# Reading an acidic groove: a minibinder against a Schlafen AlbA-2 domain

The patch of target covered here is built from one helix, the loop that follows it and the start of a strand. The helix and strand carry several acidic side chains, while the loop offers a greasy valine and a lone arginine. The target is Schlafen AlbA-2 domain-containing protein, and the sequence shown may be only one domain of it.

Target sequence: MNIFQMEKKMPALIKELIQLNEGKTLEFKRDLSSPKNFLKTLVAFANSAGGRLVFGVEDKTQAIVGIENPLDEEERLCNIISDSIEPRLVPNIEMTTIEEKTLFIVEVF

The binder is a 76-residue minibinder made mostly of helices.

Starting design: SLRELLEKIQEILDEVRDDPEARREADELVRAAQEAYDRDVAAAGGGEASPSERERLRFRAGLKLYVRLRRVAARL

Folding the sequences together gives this model.
């Protein structure tokens, strides 16, 4: 590896994701089944210094479970956010692979 | 705000303009977003949908478009 290489690799393990977060608020959700709860989290991020919400991770165990049908669920996530949050919030939403599973990373600042 | 979202969308469209494959992908995404908006307006009453409701539906379609466009731009 070149010591001047600027290229940043996406994390492959949950512990790498935690380190990349640099101590900012990071929350995990298994899936999109509890909109009231994750909407509260996103609103709290918007009213604070921000944070990241990662879908596809079992919160209690931090086990990577992934998101089934990720394109459909991404659309559903966008619809829930746009339909439910006032004032209107423009988050960053990324689809990524950690431990060979597809996850969503939602960032609000 | 809707204006902030539309500005971000335009920035990506400008960024991908000179890459033919990315431009093609972006154009398809814009068409899909327009179709989604049209379906949502029709479901909300068509021409009788209020200005406020039309703005909400533009934001709804626009957010999905923005997320998908960012993915296209990230591959450049």
């Amino acid at each position: 590896m070149n010591i001047f290489q600027m290229e940043k690799k996406m994390p492959a393990l949950i512990k790498e994701l935690i380190q990349l977060n640099e101590g900012k608020t990071l929350e995990f959700k298994r899936d999109l089944s509890s909109p009231k709860n994750f909407l509260k989290t996103l609103v709290a991020f918007a009213n604070s210094a921000g944070g990241r919400l990662v879908f596809g991770v079992e919160d209690k165990t931090q086990a990577i479970v992934g998101i089934e049908n990720p394109l459909d669920e991404e659309e559903r996530l966008c619809n829930i956010i746009s339909d439910s949050i006032e004032p209107r919030l423009v988050p960053n939403i990324e689809m990524t692979t950690i431990e060979e599973k597809t996850l969503f990373i939602v960032e609000v600042f | 705000s809707l204006r902030e979202l539309l500005e971000k969308i335009q920035e990506i469209l400008d960024e991908v303009r000179d890459d033919p494959e990315a431009r093609r992908e972006a154009d398809e995404l814009v068409r899909a977003a327009q179709e989604a908006y049209d379906r949502d307006v029709a479901a909300a009453g068509g021409g009788e949908a209020s200005p406020s409701e039309r703005e909400r539906l533009r934001f709804r379609a626009g957010l999905k478009l923005y997320v998908r466009l960012r993915r296209v731009a990230a591959r450049l």

Everything below about structure and binding was computed; none of it was measured.

In the starting model, the binder's third helix does most of the work. Its Arg56 and Arg60 form salt bridges with target Asp83, Lys64 and Arg68 with Glu75, Arg71 with Glu74, and Arg70 with Glu94. Between them, the binder's Leu63 packs on target Cys78 and Ile81, Val67 on Glu74, Cys78 and Ile93, and Phe59 on Ser82, Arg88 and Val90. From the first helix, Leu5 and Lys8 reach Val90. Each trial changed one or two binder residues in the best design so far, called the baseline.

## Trial 1: K64A and V67I

For K64A with V67I, predicted binding deteriorated sharply relative to the baseline, which stayed as it was. The binder's Lys64 had paired with target Glu75 and hydrogen-bonded to Asn79, while Val67 packed on Glu74, Cys78 and Ile93. The model could not place the variant with confidence, so its new contacts can't be read. Ala has no charge to offer Glu75, which may have contributed, but the two edits can't be separated.

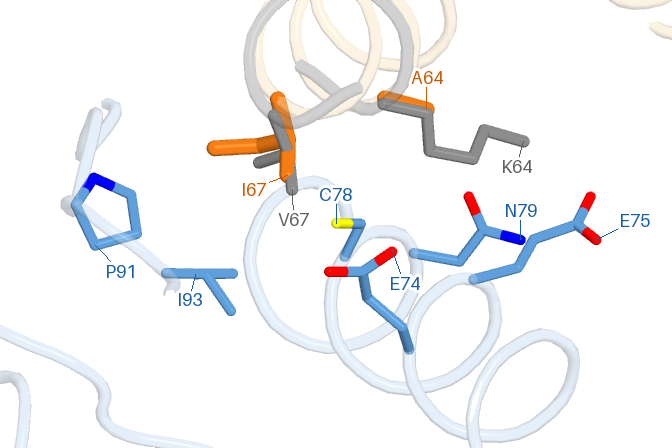
Close-up of K64A and V67I near target Glu74, Glu75, Cys78, Asn79, Pro91 and Ile93, with old side chains gray, new ones orange and target residues blue. Dashes in these pictures mark polar contacts in a single prediction; the text counts only contacts that most of the models share.

## Trial 2: V67T

With V67T, the binder may well bind the target more avidly, by prediction, and the edit was carried forward into a new baseline. Thr67 kept Val67's packing on target Glu74, Cys78 and Ile93. Elsewhere, the binder's Ser1 gained a backbone-to-backbone hydrogen bond with Arg88, Glu4 packed on Val90, and Arg60 hydrogen-bonded to Asn79. Thr is about the size of Val but more polar, so it probably suited this mixed surface without needing extra room.

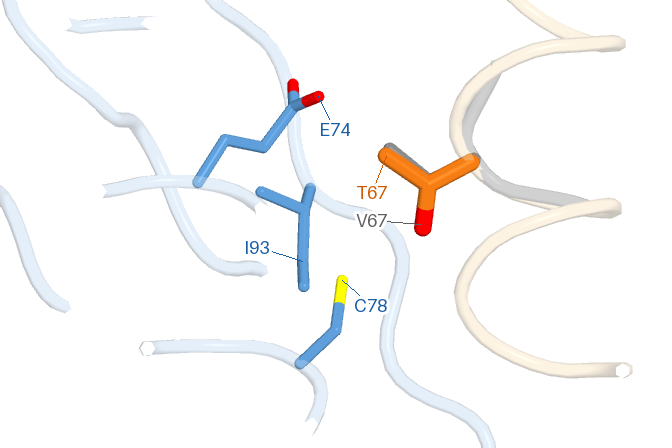
Close-up of V67T with target Glu74, Cys78 and Ile93.

## Trial 3: R70Q

Here R70Q lowered predicted binding by a wide margin, and the baseline stood. The binder's Arg70 had packed on target Asn92 and formed a salt bridge with Glu94. Gln70 only grazed Asn92 and Ile93, and the binder's Lys64 lost its packing on Asn79. The likely reason is charge: neutral Gln can't replace Arg opposite an acidic residue.

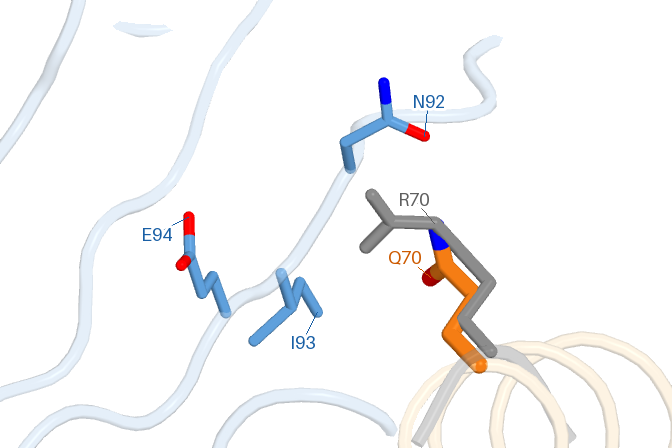
Close-up of R70Q with target Asn92, Ile93 and Glu94.

## Trial 4: S1D and R60Y

Against the baseline, S1D with R60Y was predicted to leave a much poorer binder, so neither edit was kept. The binder's Ser1 had shared a backbone-to-backbone hydrogen bond with target Arg88. Arg60 had packed on and hydrogen-bonded to Asn79 while pairing with Asp83. The variant's pose was too uncertain to show what replaced these. Tyr lacks the positive charge that Arg offered Asp83, a plausible part of the loss, though S1D may share the blame.

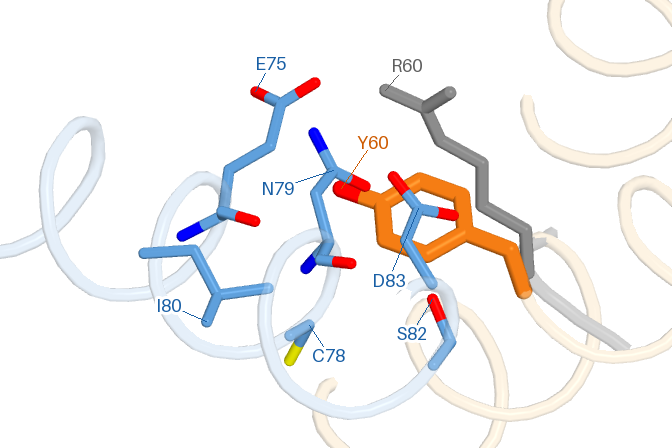
Close-up of R60Y, laid onto the earlier design's pose, with target Glu75, Cys78, Asn79, Ile80, Ser82 and Asp83.

## Trial 5: E4Y and L5I

The affinity of the E4Y and L5I variant was estimated to be far lower than the baseline's, and the baseline was retained. Both positions lie on the first helix, and both new side chains still packed on target Val90, as Glu4 and Leu5 had. What disappeared was nearby: Ser1's backbone hydrogen bond with Arg88 and Lys8's packing on Val90. Those losses may not account for so large a drop, and the trial can't say which edit mattered more.

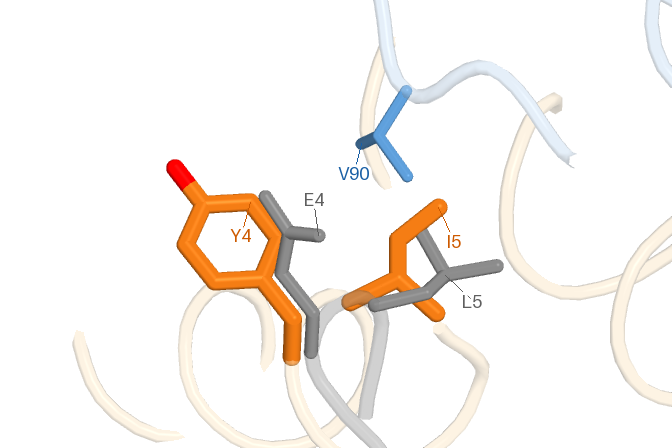
Close-up of E4Y and L5I with target Val90.

## Trial 6: E55D and F59H

At the interface, E55D with F59H was predicted to do better than the baseline, and both edits were carried forward. Glu55 had hardly met target Arg88, and Asp55 had no steady contact. Phe59 had packed on Ser82, Arg88 and Val90. His59 gave up Val90 but kept the other two, its side chain hydrogen-bonding to Ser82 and to the backbone of Leu89, and its own backbone also bonding to Ser82. The binder's Arg56 now packed on Arg88, while Arg60 lost its hydrogen bond to Asn79, Lys64 its packing there, and Thr67 its contact with Cys78. The polar ring of His may explain the gain, but the edits were not tested apart.

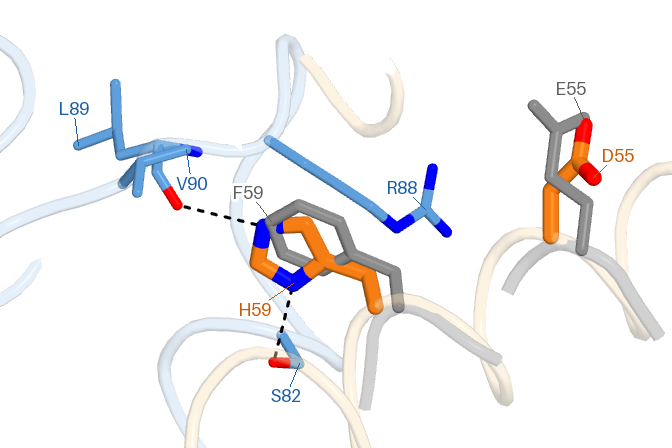
Close-up of E55D and F59H with target Ser82, Arg88, Leu89 and Val90.

## Trial 7: T67W

For T67W, predicted binding deteriorated relative to the baseline, which was kept. Thr67 had packed on target Glu74 and Ile93. Trp67 touched far more, adding Leu77, Cys78 and Ile81 and a side-chain hydrogen bond to the backbone of Pro91. The binder's Arg60 and Arg70 also gained hydrogen bonds, to Asn79 and the backbone of Ile93. Yet Lys64 lost its bond to Asn79 and its packing on Cys78, and Arg68 its salt bridge with Glu75. The bulk of Trp probably disturbed these neighbors.

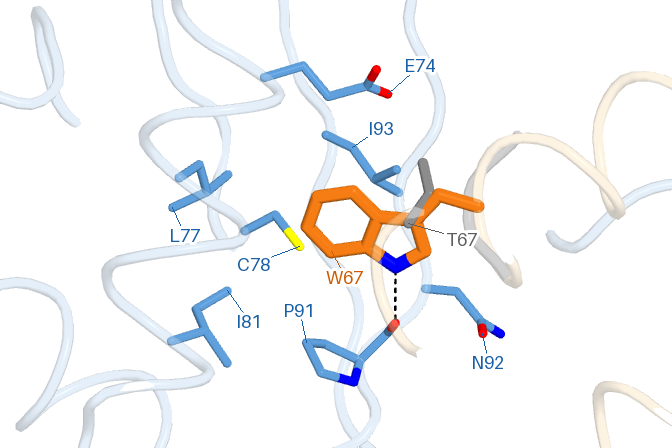
Close-up of T67W with target Glu74, Leu77, Cys78, Ile81, Pro91, Asn92 and Ile93.

## Trial 8: K64D

With K64D, the binder may well bind the target much less avidly, according to the prediction, and the baseline did not change. The binder's Lys64 had packed on target Glu75 and Cys78, paired with Glu75 and hydrogen-bonded to Asn79. No dependable pose emerged for Asp64. Putting a negative charge where a positive one had faced Glu75 would be expected to cause repulsion.

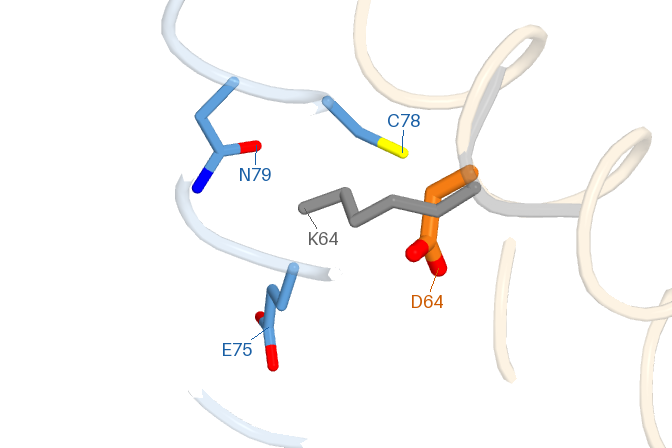
Close-up of K64D, laid onto the earlier design's pose, with target Glu75, Cys78 and Asn79.

## Trial 9: H59F and T67N

Here H59F with T67N lowered predicted binding greatly, leaving the baseline in place. Phe59 packed on target Ser82 and Val90 but lost the hydrogen bonds His59 had made to Ser82 and the backbone of Leu89. Asn67 kept packing on Ile93, added a side-chain bond to its backbone, and lost Glu74. The binder's Arg60, Leu63 and Arg71 gained contacts with Asn79, Val90 and the backbone of Ile93, while Arg56 let go of Arg88. This mixed tally doesn't explain so large a fall, nor does it single out either edit.

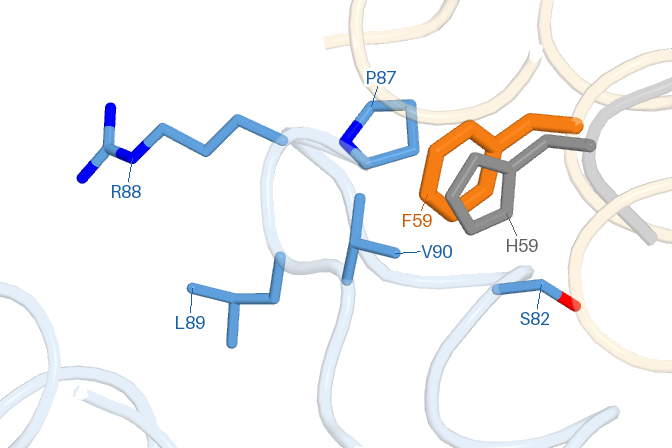
Close-up of H59F with target Ser82, Pro87, Arg88, Leu89 and Val90.

## Trial 10: S1N and H59F

Against the baseline, S1N with H59F was predicted to leave the binder about as good as before, so the baseline was not replaced. Asn1 kept the backbone-to-backbone bond with target Arg88. Phe59 again gave up the hydrogen bonds of His59 but packed on Ser82, Arg88 and Val90. The binder's Leu63, Lys64 and Thr67 gained packing on Ser82, Asn79 and Cys78, while Arg56 lost Arg88. Packing by an aromatic Phe may roughly offset the lost polar contacts.

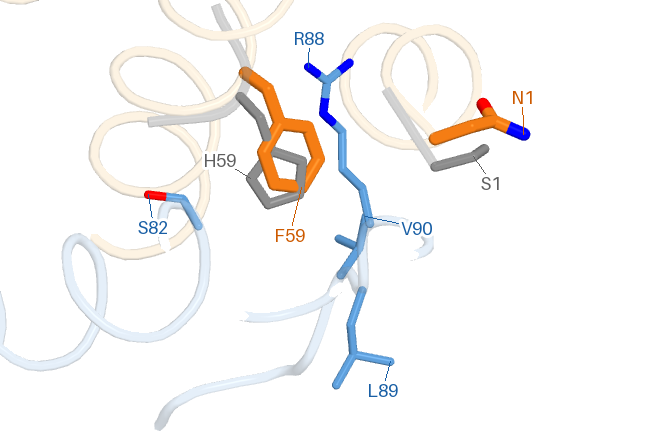
Close-up of S1N and H59F with target Ser82, Arg88, Leu89 and Val90.

## Trial 11: K64Y

The affinity of the K64Y variant was estimated to be far lower than the baseline's, and Lys64 stayed. That lysine's contacts were the ones described for K64D: target Glu75, Cys78 and Asn79. Tyr64 had no reliable modelled pose. Tyr is large enough to reach across a surface, but it carries no positive charge for Glu75, which probably counted against it.

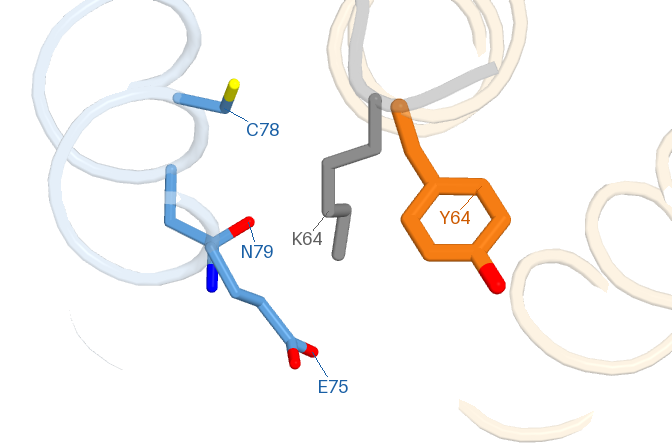
Close-up of K64Y, laid onto the earlier design's pose, with target Glu75, Cys78 and Asn79.

## Trial 12: S1L

At the interface, S1L was predicted to do worse than the baseline, which carried on unchanged. The binder's Ser1 had held target Arg88 through a backbone-to-backbone hydrogen bond. Leu1 packed on Arg88 instead, and the bond was gone. A greasy side chain against a charged one is probably a poor exchange for it.

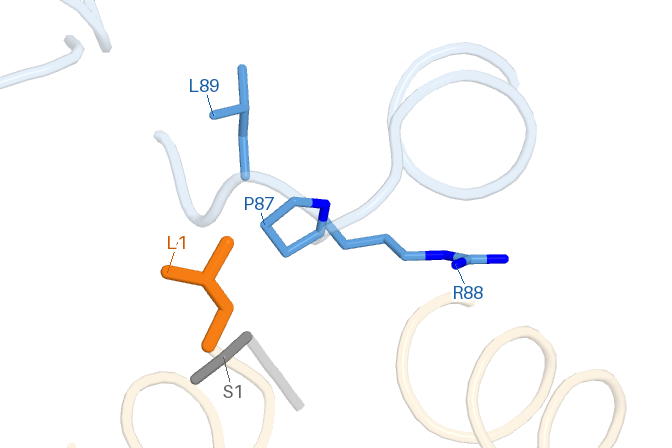
Close-up of S1L with target Pro87, Arg88 and Leu89.

## Trial 13: R70I and R71Q

For R70I with R71Q, predicted binding deteriorated severely relative to the baseline, and both arginines remained. Arg70 had packed on target Asn92 and paired with Glu94, while Arg71 had paired with Glu74. The model gave no trustworthy placement for Ile70 or Gln71. The pair of edits removed two positive charges facing acidic residues, a likely cause, though their shares are unknown.

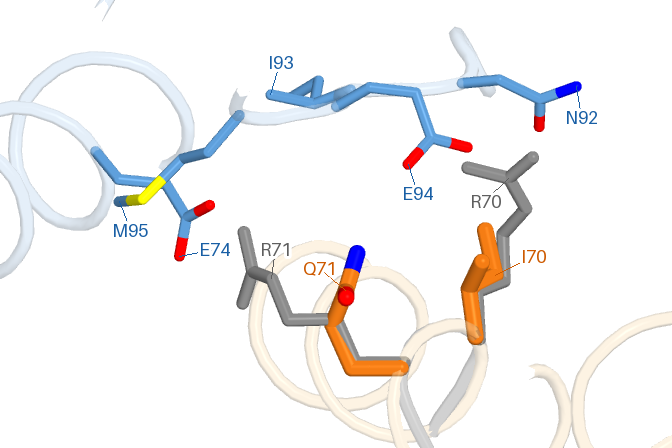
Close-up of R70I and R71Q, laid onto the earlier design's pose, with target Glu74, Asn92, Ile93, Glu94 and Met95.

## Trial 14: E4Y and L63I

With E4Y and L63I, the binder may well bind the target far less avidly, as modelled, and the baseline held. Glu4 had packed on target Val90, and Leu63 on Cys78 and Ile81. The variant's contacts were too uncertain to interpret. Ile is as greasy as Leu but differently branched, so it may fit less well; E4Y is an equally open explanation.

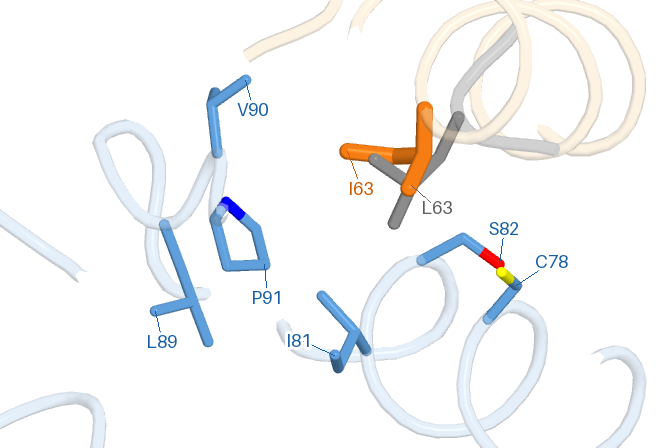
Close-up of L63I with target Cys78, Ile81, Ser82, Leu89, Val90 and Pro91.

## Trial 15: L63S and K64R

Here L63S with K64R lowered predicted binding drastically, and neither edit was adopted. Leu63 had packed on target Cys78 and Ile81, and Lys64 had its usual contacts with Glu75, Cys78 and Asn79. Neither new residue could be placed confidently. Arg keeps the positive charge, so the loss of Leu's greasy bulk to small, polar Ser is a reasonable suspect, but only that.

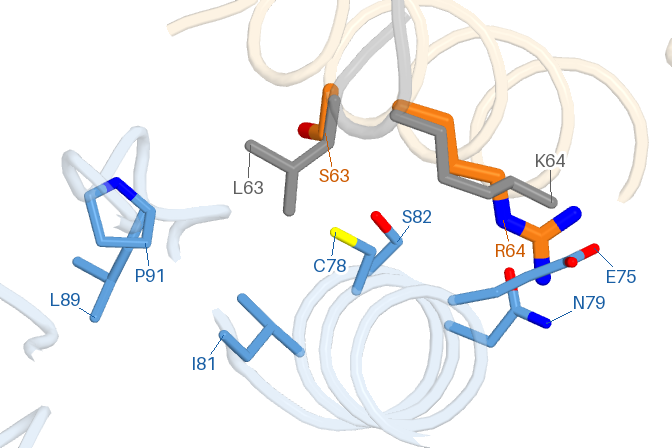
Close-up of L63S and K64R, laid onto the earlier design's pose, with target Glu75, Cys78, Asn79, Ile81, Ser82, Leu89 and Pro91.

## Trial 16: T67H

Against the baseline, T67H was predicted to leave a much poorer binder, so Thr67 stayed. Thr67 had packed on target Glu74 and Ile93, but the contacts of His67 could not be modelled reliably. His is considerably larger than Thr, and crowding is a plausible reason.

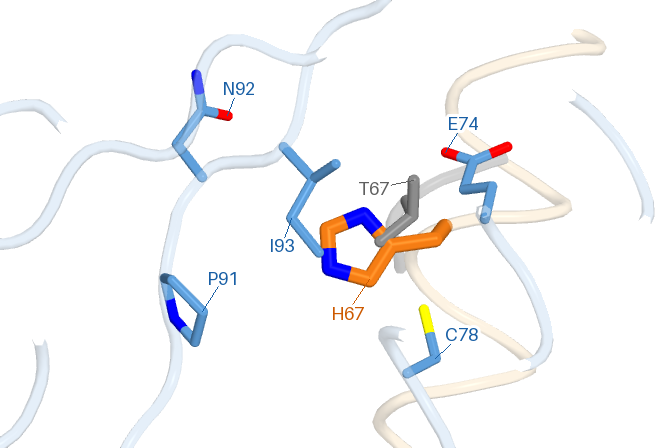
Close-up of T67H with target Glu74, Cys78, Pro91, Asn92 and Ile93.

## Trial 17: T67N and A74R

The affinity of the T67N and A74R variant was estimated to be lower than the baseline's, and the baseline remained. Asn67 packed on target Ile93 and its side chain bonded to the backbones of Pro91 and Ile93, but Glu74 was lost. Arg74, replacing an Ala without steady contacts, formed a salt bridge with Glu94. The binder's Leu63 gained Val90, and Arg68 swapped Glu75 for Glu74 and bonded to the backbone of Leu71. Lys64 lost its bond to Asn79. The added contacts did not bring a better prediction, and the contacts alone don't say why.

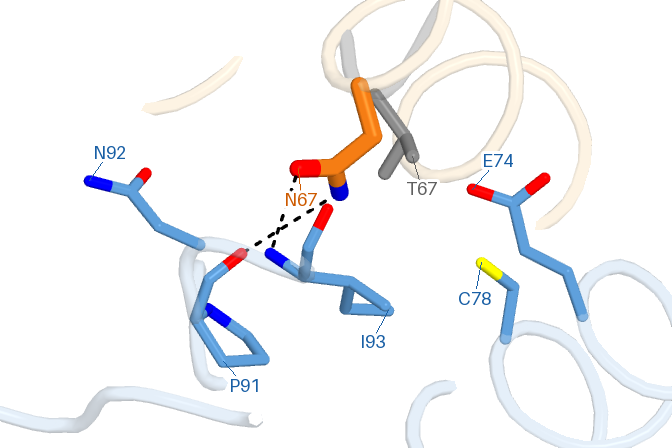
Close-up of T67N with target Glu74, Cys78, Pro91, Asn92 and Ile93.

## The final design

The best design overall was the baseline set in trial 6, which carries V67T, E55D and F59H. It was predicted to bind better than the starting design, with a confidently modelled interface.

Final design: SLRELLEKIQEILDEVRDDPEARREADELVRAAQEAYDRDVAAAGGGEASPSERDRLRHRAGLKLYTRLRRVAARL

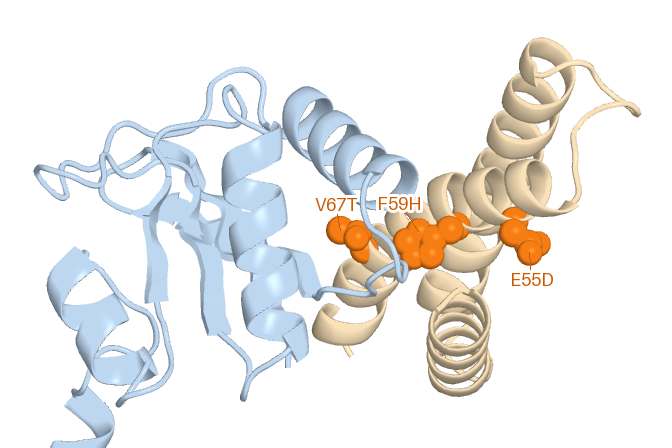
The whole final complex, with the target pale blue, the binder pale orange and the side chains that differ from the start shown as orange spheres.

## What this target wants from a binder

The predictions favor a third helix lined with positive charge against the target's acidic helix and strand. Lys64, facing Glu75 and Asn79, is the clearest case: Asp and Tyr each failed badly alone, and Ala and Arg failed in company. Arg70 should stay opposite Glu94, since Gln alone cost a great deal. Arg60 and Arg71 look worth keeping for Asp83 and Glu74, though they were changed only alongside other residues.

Position 67 favors a compact side chain. Thr was predicted to beat Val, while Trp and His did worse; Ile and Asn also appeared in weaker designs, but never alone. Leu63 seems best left as a greasy contact for Cys78 and Ile81, with the same caution about paired edits. Position 59 appears to accept either His or Phe against Ser82 and Arg88.

At the edge, the predictions favor keeping the backbone bond between residue 1 and Arg88, which Ser and Asn both allowed and Leu did not. Glu4 is best left alone, since both designs with Tyr there fell far behind, each with a second edit. Above all, avoid removing positive charge opposite the acidic residues, and don't assume that more contacts mean better predicted binding: Trp67 had plenty.